A cysteine sits among histidines and phenylalanines at the site in question on the target, peptidyl-prolyl cis-trans isomerase C from Escherichia coli.

The target's sequence: AKTAAALHILVKEEKLALDLLEQIKNGADFGKLAKKHSICPSGKRGGDLGEFRQGQMVPAFDKVVFSCPVLEPTGPLHTQFGYHIIKVLYRN

The starting design, an 81-residue minibinder: SVREALRELLRAIRRLFRRHPEYSEEEERELERMAEELVRRGGEEAAREIRMALMMMFGGEEAREAIRALRRLVEALRRAQ

Backbone model:
Amino acid sequence: AKTAAALHILVKEEKLALDLLEQIKNGADFGKLAKKHSICPSGKRGGDLGEFRQGQMVPAFDKVVFSCPVLEPTGPLHTQFGYHIIKVLYRN
Amino acid sequence: SVREALRELLRAIRRLFRRHPEYSEEEERELERMAEELVRRGGEEAAREIRMALMMMFGGEEAREAIRALRRLVEALRRAQ
């Protein structure tokens, strides 16, 4: 089974997610933005989710993580948790 | 048994929260409620939600014990059906 590691930001509003994604694409530090804005507790660690297997997350998240370009900030992805910004670090 | 597997998961969750005093008791209870809901309703979707929450809160390496306990609970639920 495939695995991946990713950084992650979760916010409640799409407008904020789009703004953060634009900032990251323009060079802003993902980790600092995660600490400042992410409502997910992992935000305190810069959004680090660690490594997980394909199929272990909710389907929408899983699909994006295992299809998006590695190291390219991606999103916003809407789930029942809110709006996600994702940066896959690697896939195996 | 299902009851025994649930207890193991709840213990693993409690150990995680003890190591992370920055999280509130409310967050711990929410994750415990999700685990109890899994037992009541079953299903792969409920298990995925718990796994995603553990990963979001603690990361995959630190949450490994809880994720293994979750897997055992899902297996126990399947055998009980």
């Amino acid at each position: 089974a495939k695995t991946a590691a990713a950084l992650h930001i979760l916010v409640k509003e799409e407008k904020l997610a789009l703004d953060l994604l634009e900032q990251i694409k323009n060079g802003a530090d993902f980790g600092k933005l995660a600490k400042k804005h992410s409502i997910c507790p992992s935000g305190k660690r810069g959004g680090d989710l660690g490594e997980f297997r394909q199929g272990q997350m909710v389907p929408a998240f899983d699909k994006v993580v295992f299809s998006c370009p590695v190291l390219e900030p991606t999103g916003p992805l809407h789930t029942q948790f809110g709006y996600h910004i994702i940066k896959v670090l690697y896939r195996n | 048994s299902v009851r025994e597997a649930l207890r193991e998961l709840l213990r693993a969750i409690r150990r995680l929260f003890r190591r992370h005093p920055e999280y509130s008791e409310e967050e711990e209870r929410e994750l415990e409620r999700m685990a109890e809901e899994l037992v009541r309703r079953g299903g792969e979707e409920a298990a995925r939600e718990i796994r995603m929450a553990l990963m979001m809160m603690f990361g995959g390496e630190e949450a490994r014990e809880a994720i293994r306990a979750l897997r055992r609970l899902v297996e126990a639920l399947r055998r009980a059906q």

Every structure here, and every gain, loss or tie, is a computed estimate rather than a measurement. Each round makes replacements in the parent, the best binder so far.

What does V2L/R51N/M55E do? These replacements lie in helices 1 and 3 of a parent that has no reliable docked position, and so no contacts to assign. The variant is predicted to bind just as poorly, and it too remains unplaced.

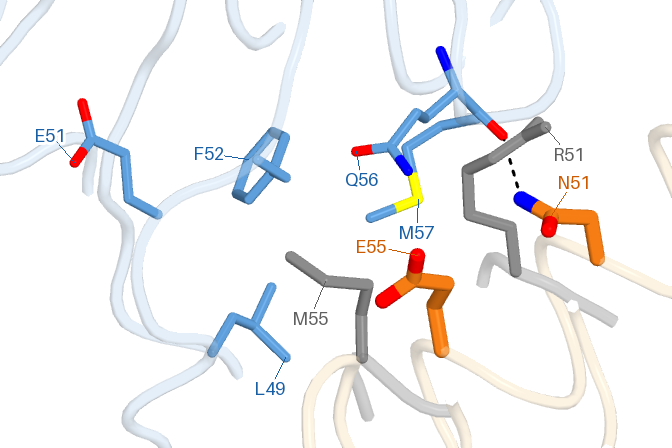
M55E/R51N near target Leu49, Gln56 and Met57, with old side chains gray, new ones orange and target residues blue. Throughout, dashed lines are the polar contacts of just the one model drawn; the text counts only contacts that most of the models share.

How does G60S/E62D fare? Both positions lie in the loop after helix 3 and have no defined partners. The prediction stays equally poor. Adding a hydroxyl and shortening an acid yields no dependable interface.

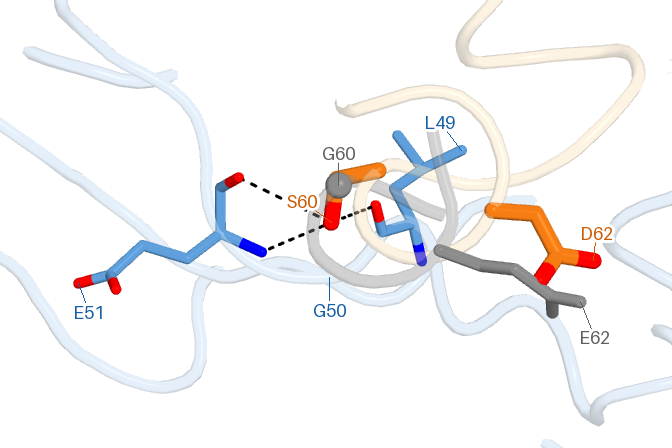
G60S/E62D beside target Leu49, Gly50 and Glu51.

What comes of M57E? Binder Met57, in helix 3 and without assigned contacts, gives way to an acid. Predicted binding is no better, and the binder's placement is still uncertain.

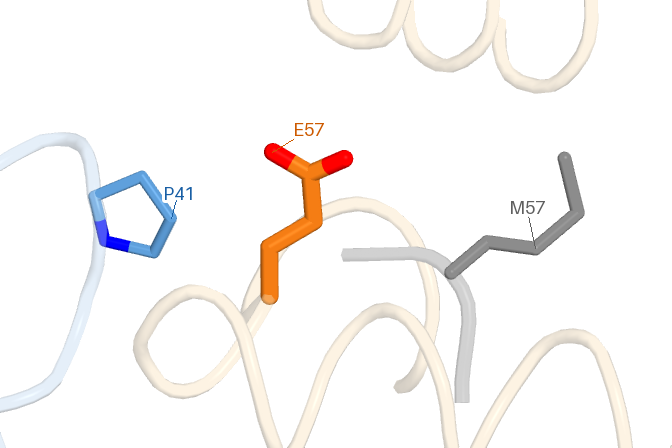
M57E near target Pro41, with the old binder laid onto the new pose.

And R51L/M52I/G59A? This puts branched hydrocarbons in helix 3 and a methyl in the following loop, where no contacts are established. The modelled result is as poor as before, so the starting design remains the parent.

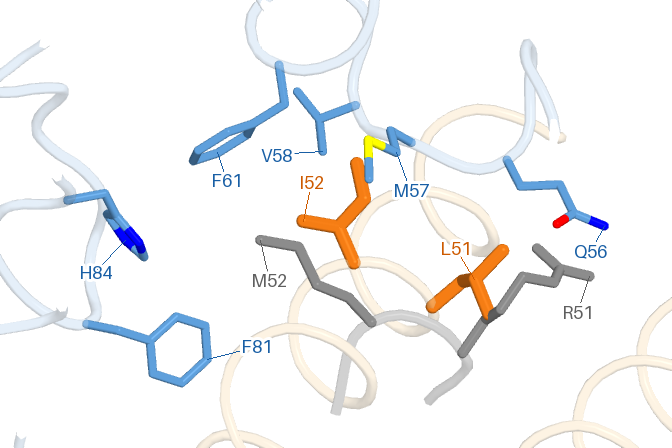
M52I/R51L with target Gln56, Met57, Phe61 and Phe81.

What happens with R51N/M55V/G60S? Binder Arg51 and Met55 in helix 3, and Gly60 in the loop, have no settled partners. The modelled interface improves greatly, and this design becomes the parent. Asn51 lies against target Gln56 and hydrogen-bonds to its backbone, while Val55 meets target Leu49 and Met57. Ser60 pairs backbone to backbone with target Leu49, and its hydroxyl bonds to the backbone of Leu49 and Glu51. A compact nonpolar contact between two polar anchors plausibly seats the helix. Only Val55 is untried in earlier rounds, but it may need its companions.

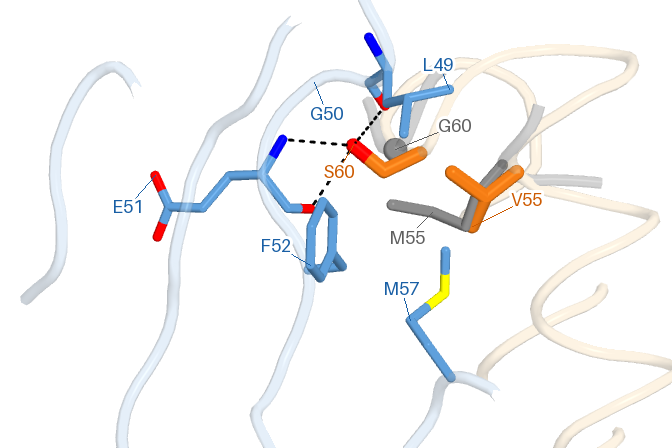
M55V/G60S with target Leu49, Gly50, Glu51 and Met57.

Where does V55M/M56R lead? Binder Val55 touches target Leu49 and Met57; binder Met56 rests against target His8, Cys40 and Phe81 and shares a backbone hydrogen bond with Ser42. The variant is predicted to bind far worse and no longer docks reliably. Burying a charge in that largely nonpolar pocket is probably costly, though restoring methionine at 55 may also hurt.

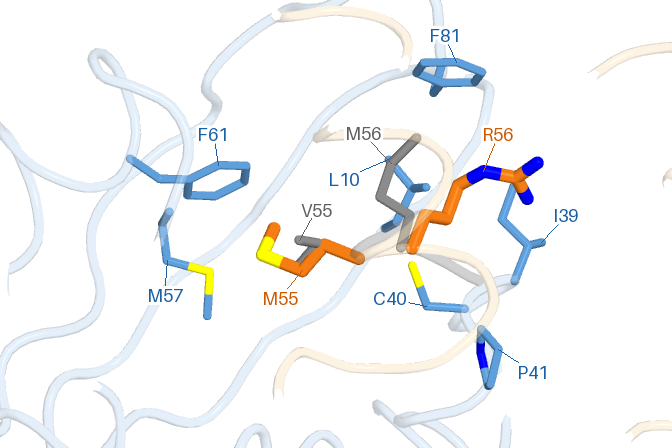
M56R/V55M near target Cys40, Met57 and Phe81, with the old binder laid onto the new pose.

What about M52Y/G59L? Binder Met52 nestles among target Met57, Val58, Phe61 and Phe81, while Gly59 grazes target Arg45 and Leu49. The modelled interface deteriorates sharply, leaving no trustworthy placement. A rigid ring with a hydroxyl may not suit the greasy pocket, or the loop may need glycine's flexibility; the round cannot separate the two.

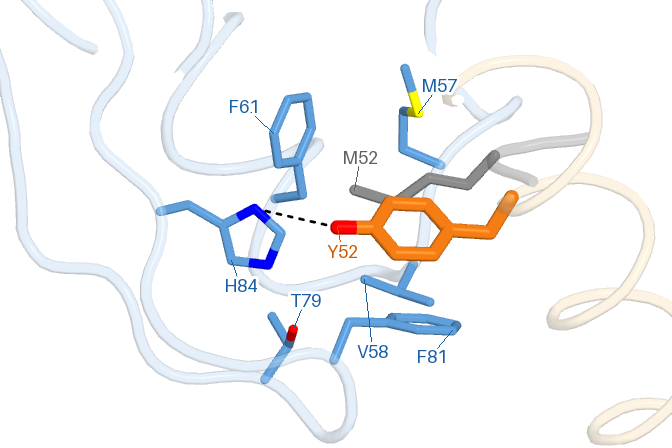
M52Y among target Met57, Val58, Phe61 and Phe81.

How does M56F/G59F compare? It replaces the binder methionine beside target His8, Cys40 and Phe81, and the glycine skirting target Arg45 and Leu49. Predicted binding is far worse, and docking again becomes uncertain. Crowding by either new ring is a reasonable guess.

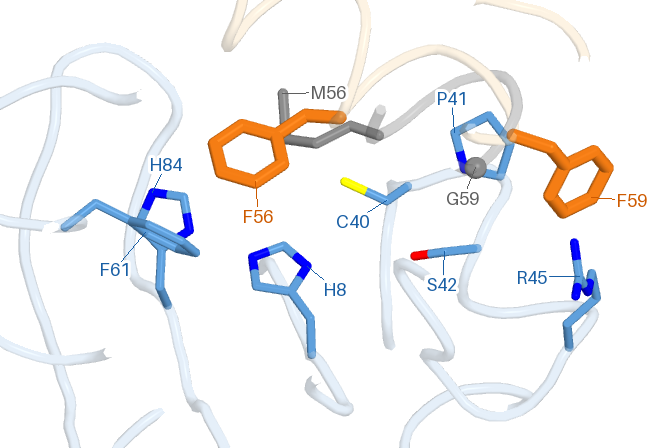
M56F/G59F with target His8, Cys40, Ser42 and Arg45.

What follows from E45L/M57F? In helix 3, binder Glu45 has no lasting target contact, and binder Met57 only brushes target Pro41 and Arg45. The pair is predicted to bind better and is carried forward. Leu45 now lies against target Pro59, while Phe57 leans on target Pro41 and hydrogen-bonds to Arg45 through its own backbone. Proline rings offer nonpolar surface, and covering one or both probably helps.

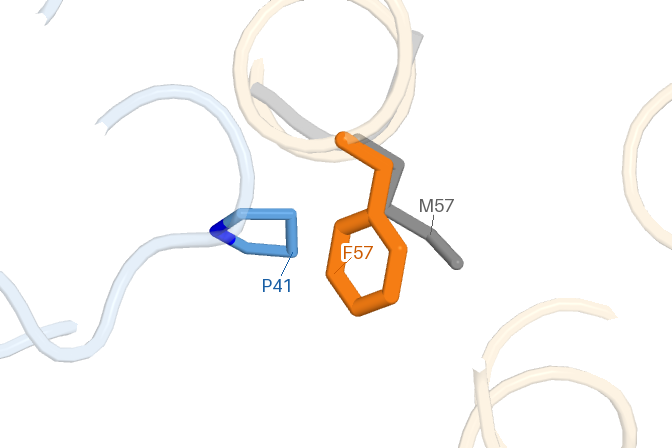
M57F beside target Pro41.

What is the effect of Y23I/L45W? Binder Tyr23, in a loop, touches target Pro41, and Leu45 covers target Pro59. Predicted binding is about the same, so the parent stays. Each new side chain meets the same proline as before. Binder residues 56 to 58 gain backbone hydrogen bonds to target Ser42 and Arg45, perhaps offset by packing lost at target Val58 and Gln80.

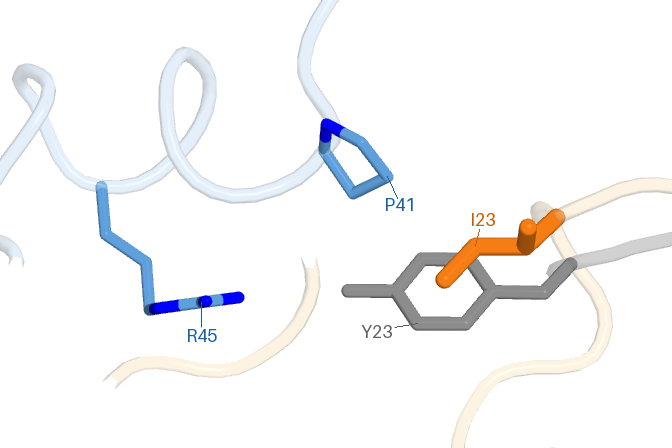
Y23I near target Pro41 and Arg45.

How does E22Y/M52L turn out? The binder's loop residue Glu22 just reaches target Lys44, and Met52 occupies the pocket of target Met57, Val58, Phe61 and Phe81. The modelled interface deteriorates. Tyr22 rests on Lys44 and Leu52 keeps the same neighbours, but binder Arg48 loses its hydrogen bond to target Met57 and its contact with Pro59. Branched leucine may seat the helix differently, although Tyr22 could share the blame.

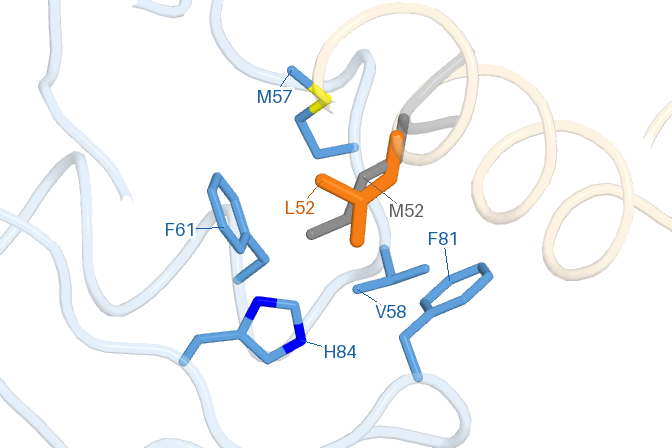
M52L among target Met57, Val58, Phe61 and Phe81.

What does R48H change? Binder Arg48, in helix 3, stretches along target Gly55 through Pro59, hydrogen-bonding to the backbone of Gly55 and Met57. This variant is predicted to bind worse. His48 keeps those bonds and adds one to target Gln56, but covers less of the loop. Binder Leu45 also leaves target Pro59, and Asn51 loses its bond to target Gln56. The shorter ring seems to make its bonds at its neighbours' expense.

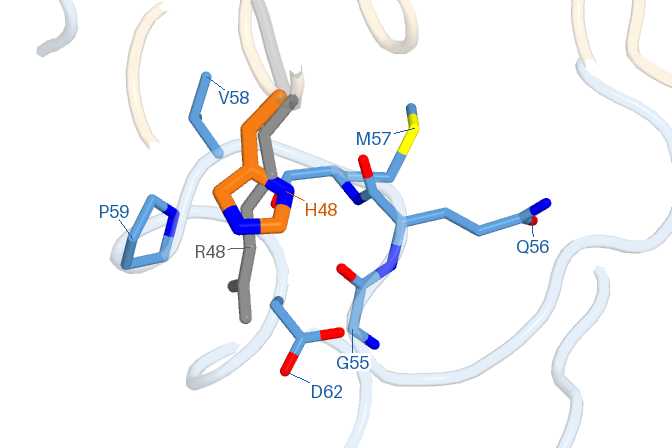
R48H along target Gly55, Gln56, Met57, Val58 and Pro59.

And A53T? Binder Ala53 sits in helix 3 without consistently touching the target. The modelled interface improves, and the replacement joins the parent. Thr53 makes only glancing contact with target Phe81, too little to explain the gain.

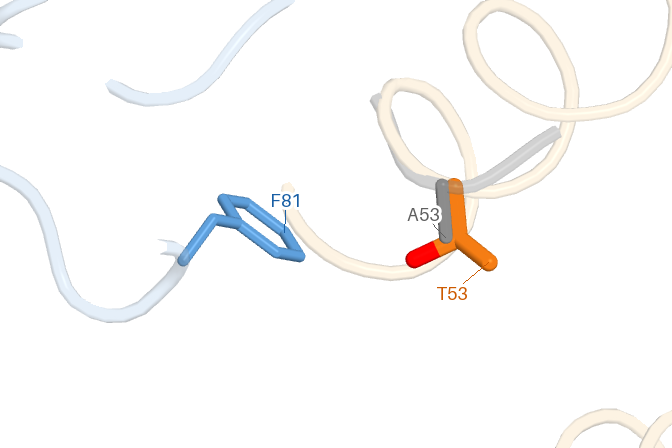
A53T beside target Phe81.

What happens on reversing an earlier replacement with F57M? Binder Phe57 leans on target Pro41 and bonds through its backbone to target Arg45. Predicted binding is essentially unchanged, and the parent keeps phenylalanine. Methionine retains the backbone bond without the proline contact. The ring therefore looks dispensable, suggesting that Leu45 supplies more of the gain from E45L/M57F.

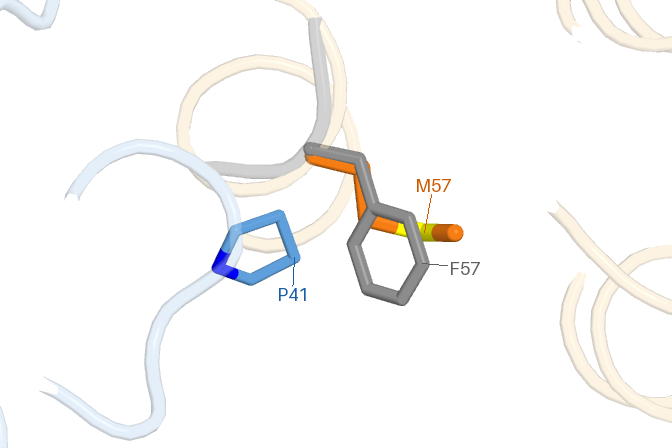
F57M next to target Pro41.

How does R48S fare? Binder Arg48 spans the target loop from Gly55 to Pro59 and hydrogen-bonds to its backbone. The design is predicted to bind slightly worse. Ser48 reaches only target Val58, and binder Glu49 stops packing against target Gln80. A new salt bridge between binder Glu22 and target Lys44 may cushion the loss of arginine's reach.

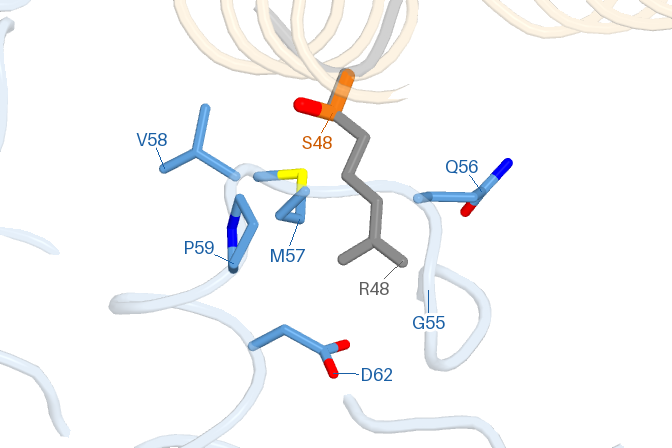
R48S with target Gly55, Met57, Val58 and Pro59.

What comes of L45F/N51Q/V55F? Binder Leu45 touches target Pro59, Asn51 bonds to target Gln56, and Val55 meets target Leu49 and Met57. With all three enlarged, the modelled interface deteriorates. Phe45 spreads across target Val58, Pro59 and Gln80, and Gln51 keeps the Gln56 bond. Phe55 trades target Leu49 for Phe52 and Gln56. Binder Arg48 gains a salt bridge to target Asp62 but lifts off Gln56 and Val58. The added bulk may shift the helix, though no single replacement can be blamed.

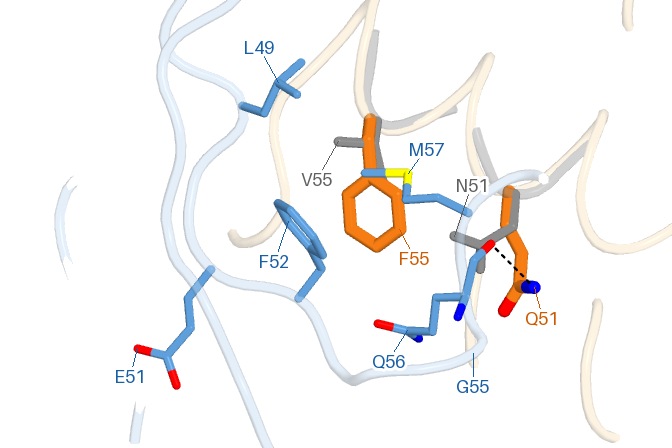
V55F/N51Q with target Leu49, Phe52, Gln56 and Met57.

Where does F58Q lead? Binder Phe58, at the end of helix 3, makes only faint contact with target Arg45. Predicted binding is far worse. Gln58 bonds to Arg45 through its backbone, but binder Tyr23 loses target Pro41, and Arg48 loses packing against target Met57 and Val58. Target Arg53 gains a salt bridge with binder Glu8, along with a nearby like charge from binder Arg11. Such scattered changes suggest that Phe58 supports the binder's own fold or orientation.

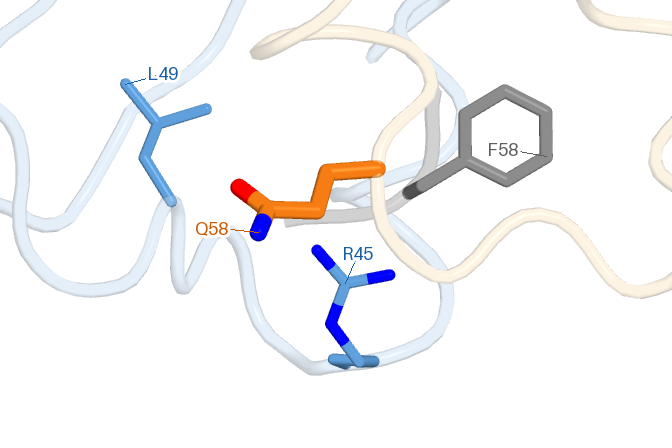
F58Q near target Arg45 and Leu49.

What does M56I do? Binder Met56 lies against target His8, Cys40 and Phe81, with backbone bonds to Ser42 and Arg45. The variant is predicted to bind worse. Ile56 keeps those packing partners and adds target Leu49 and another bond to Ser42, but its Arg45 bond goes, as does binder Glu49's packing against target Gln80. Methionine's slender, flexible chain probably fits this pocket better than a branched one.

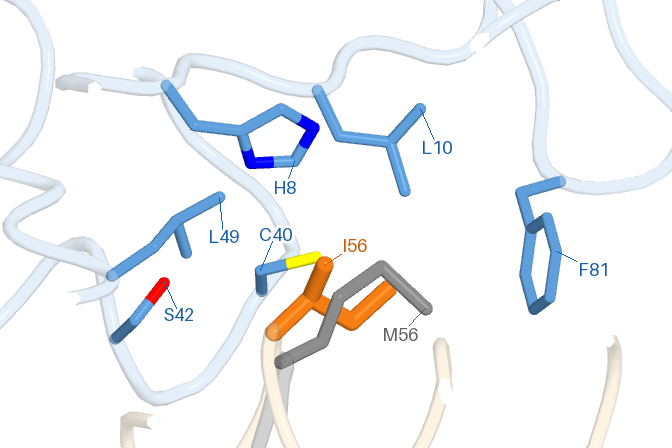
M56I among target His8, Cys40, Ser42, Leu49 and Phe81.

The best design overall carries E45L/R51N/A53T/M55V/M57F/G60S. It has a confidently modelled interface and is predicted to bind far better than the start.

Its sequence: SVREALRELLRAIRRLFRRHPEYSEEEERELERMAEELVRRGGELAAREINMTLVMFFGSEEAREAIRALRRLVEALRRAQ

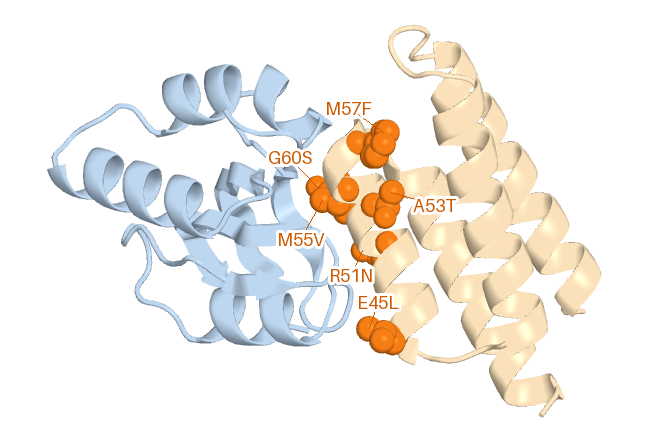
The whole final complex, with the target pale blue, the binder pale orange and side chains that differ from the start as orange spheres.

So what does this target want from a binder? The predictions favor one helix laid across the site, with flexible, unbranched nonpolar side chains at its centre: Met52 against target Met57, Val58, Phe61 and Phe81, and Met56 against target His8, Cys40 and Phe81. Around them, they favor compact Val55 beside target Leu49 and a nonpolar residue such as Leu45 over target Pro59. Binder Tyr23 and Phe57 cover target Pro41 but appear to tolerate other hydrophobic side chains.

The favored polar anchors mostly grip the target's backbone: long Arg48 at target Gly55 and Met57, Asn51 at target Gln56, and small Ser60 at target Leu49 and Glu51. Binder Glu49 adds a hydrogen bond to target Gln80. Binder Thr53 and Phe58 are also preferred, although they scarcely meet the target.

The predictions argue against shortening binder Arg48, putting isoleucine at 56 and, especially, putting glutamine at 58. Bulk at 55 or 59, leucine or tyrosine at 52, and arginine or phenylalanine at 56 also look unfavorable, though that evidence comes only from combined replacements.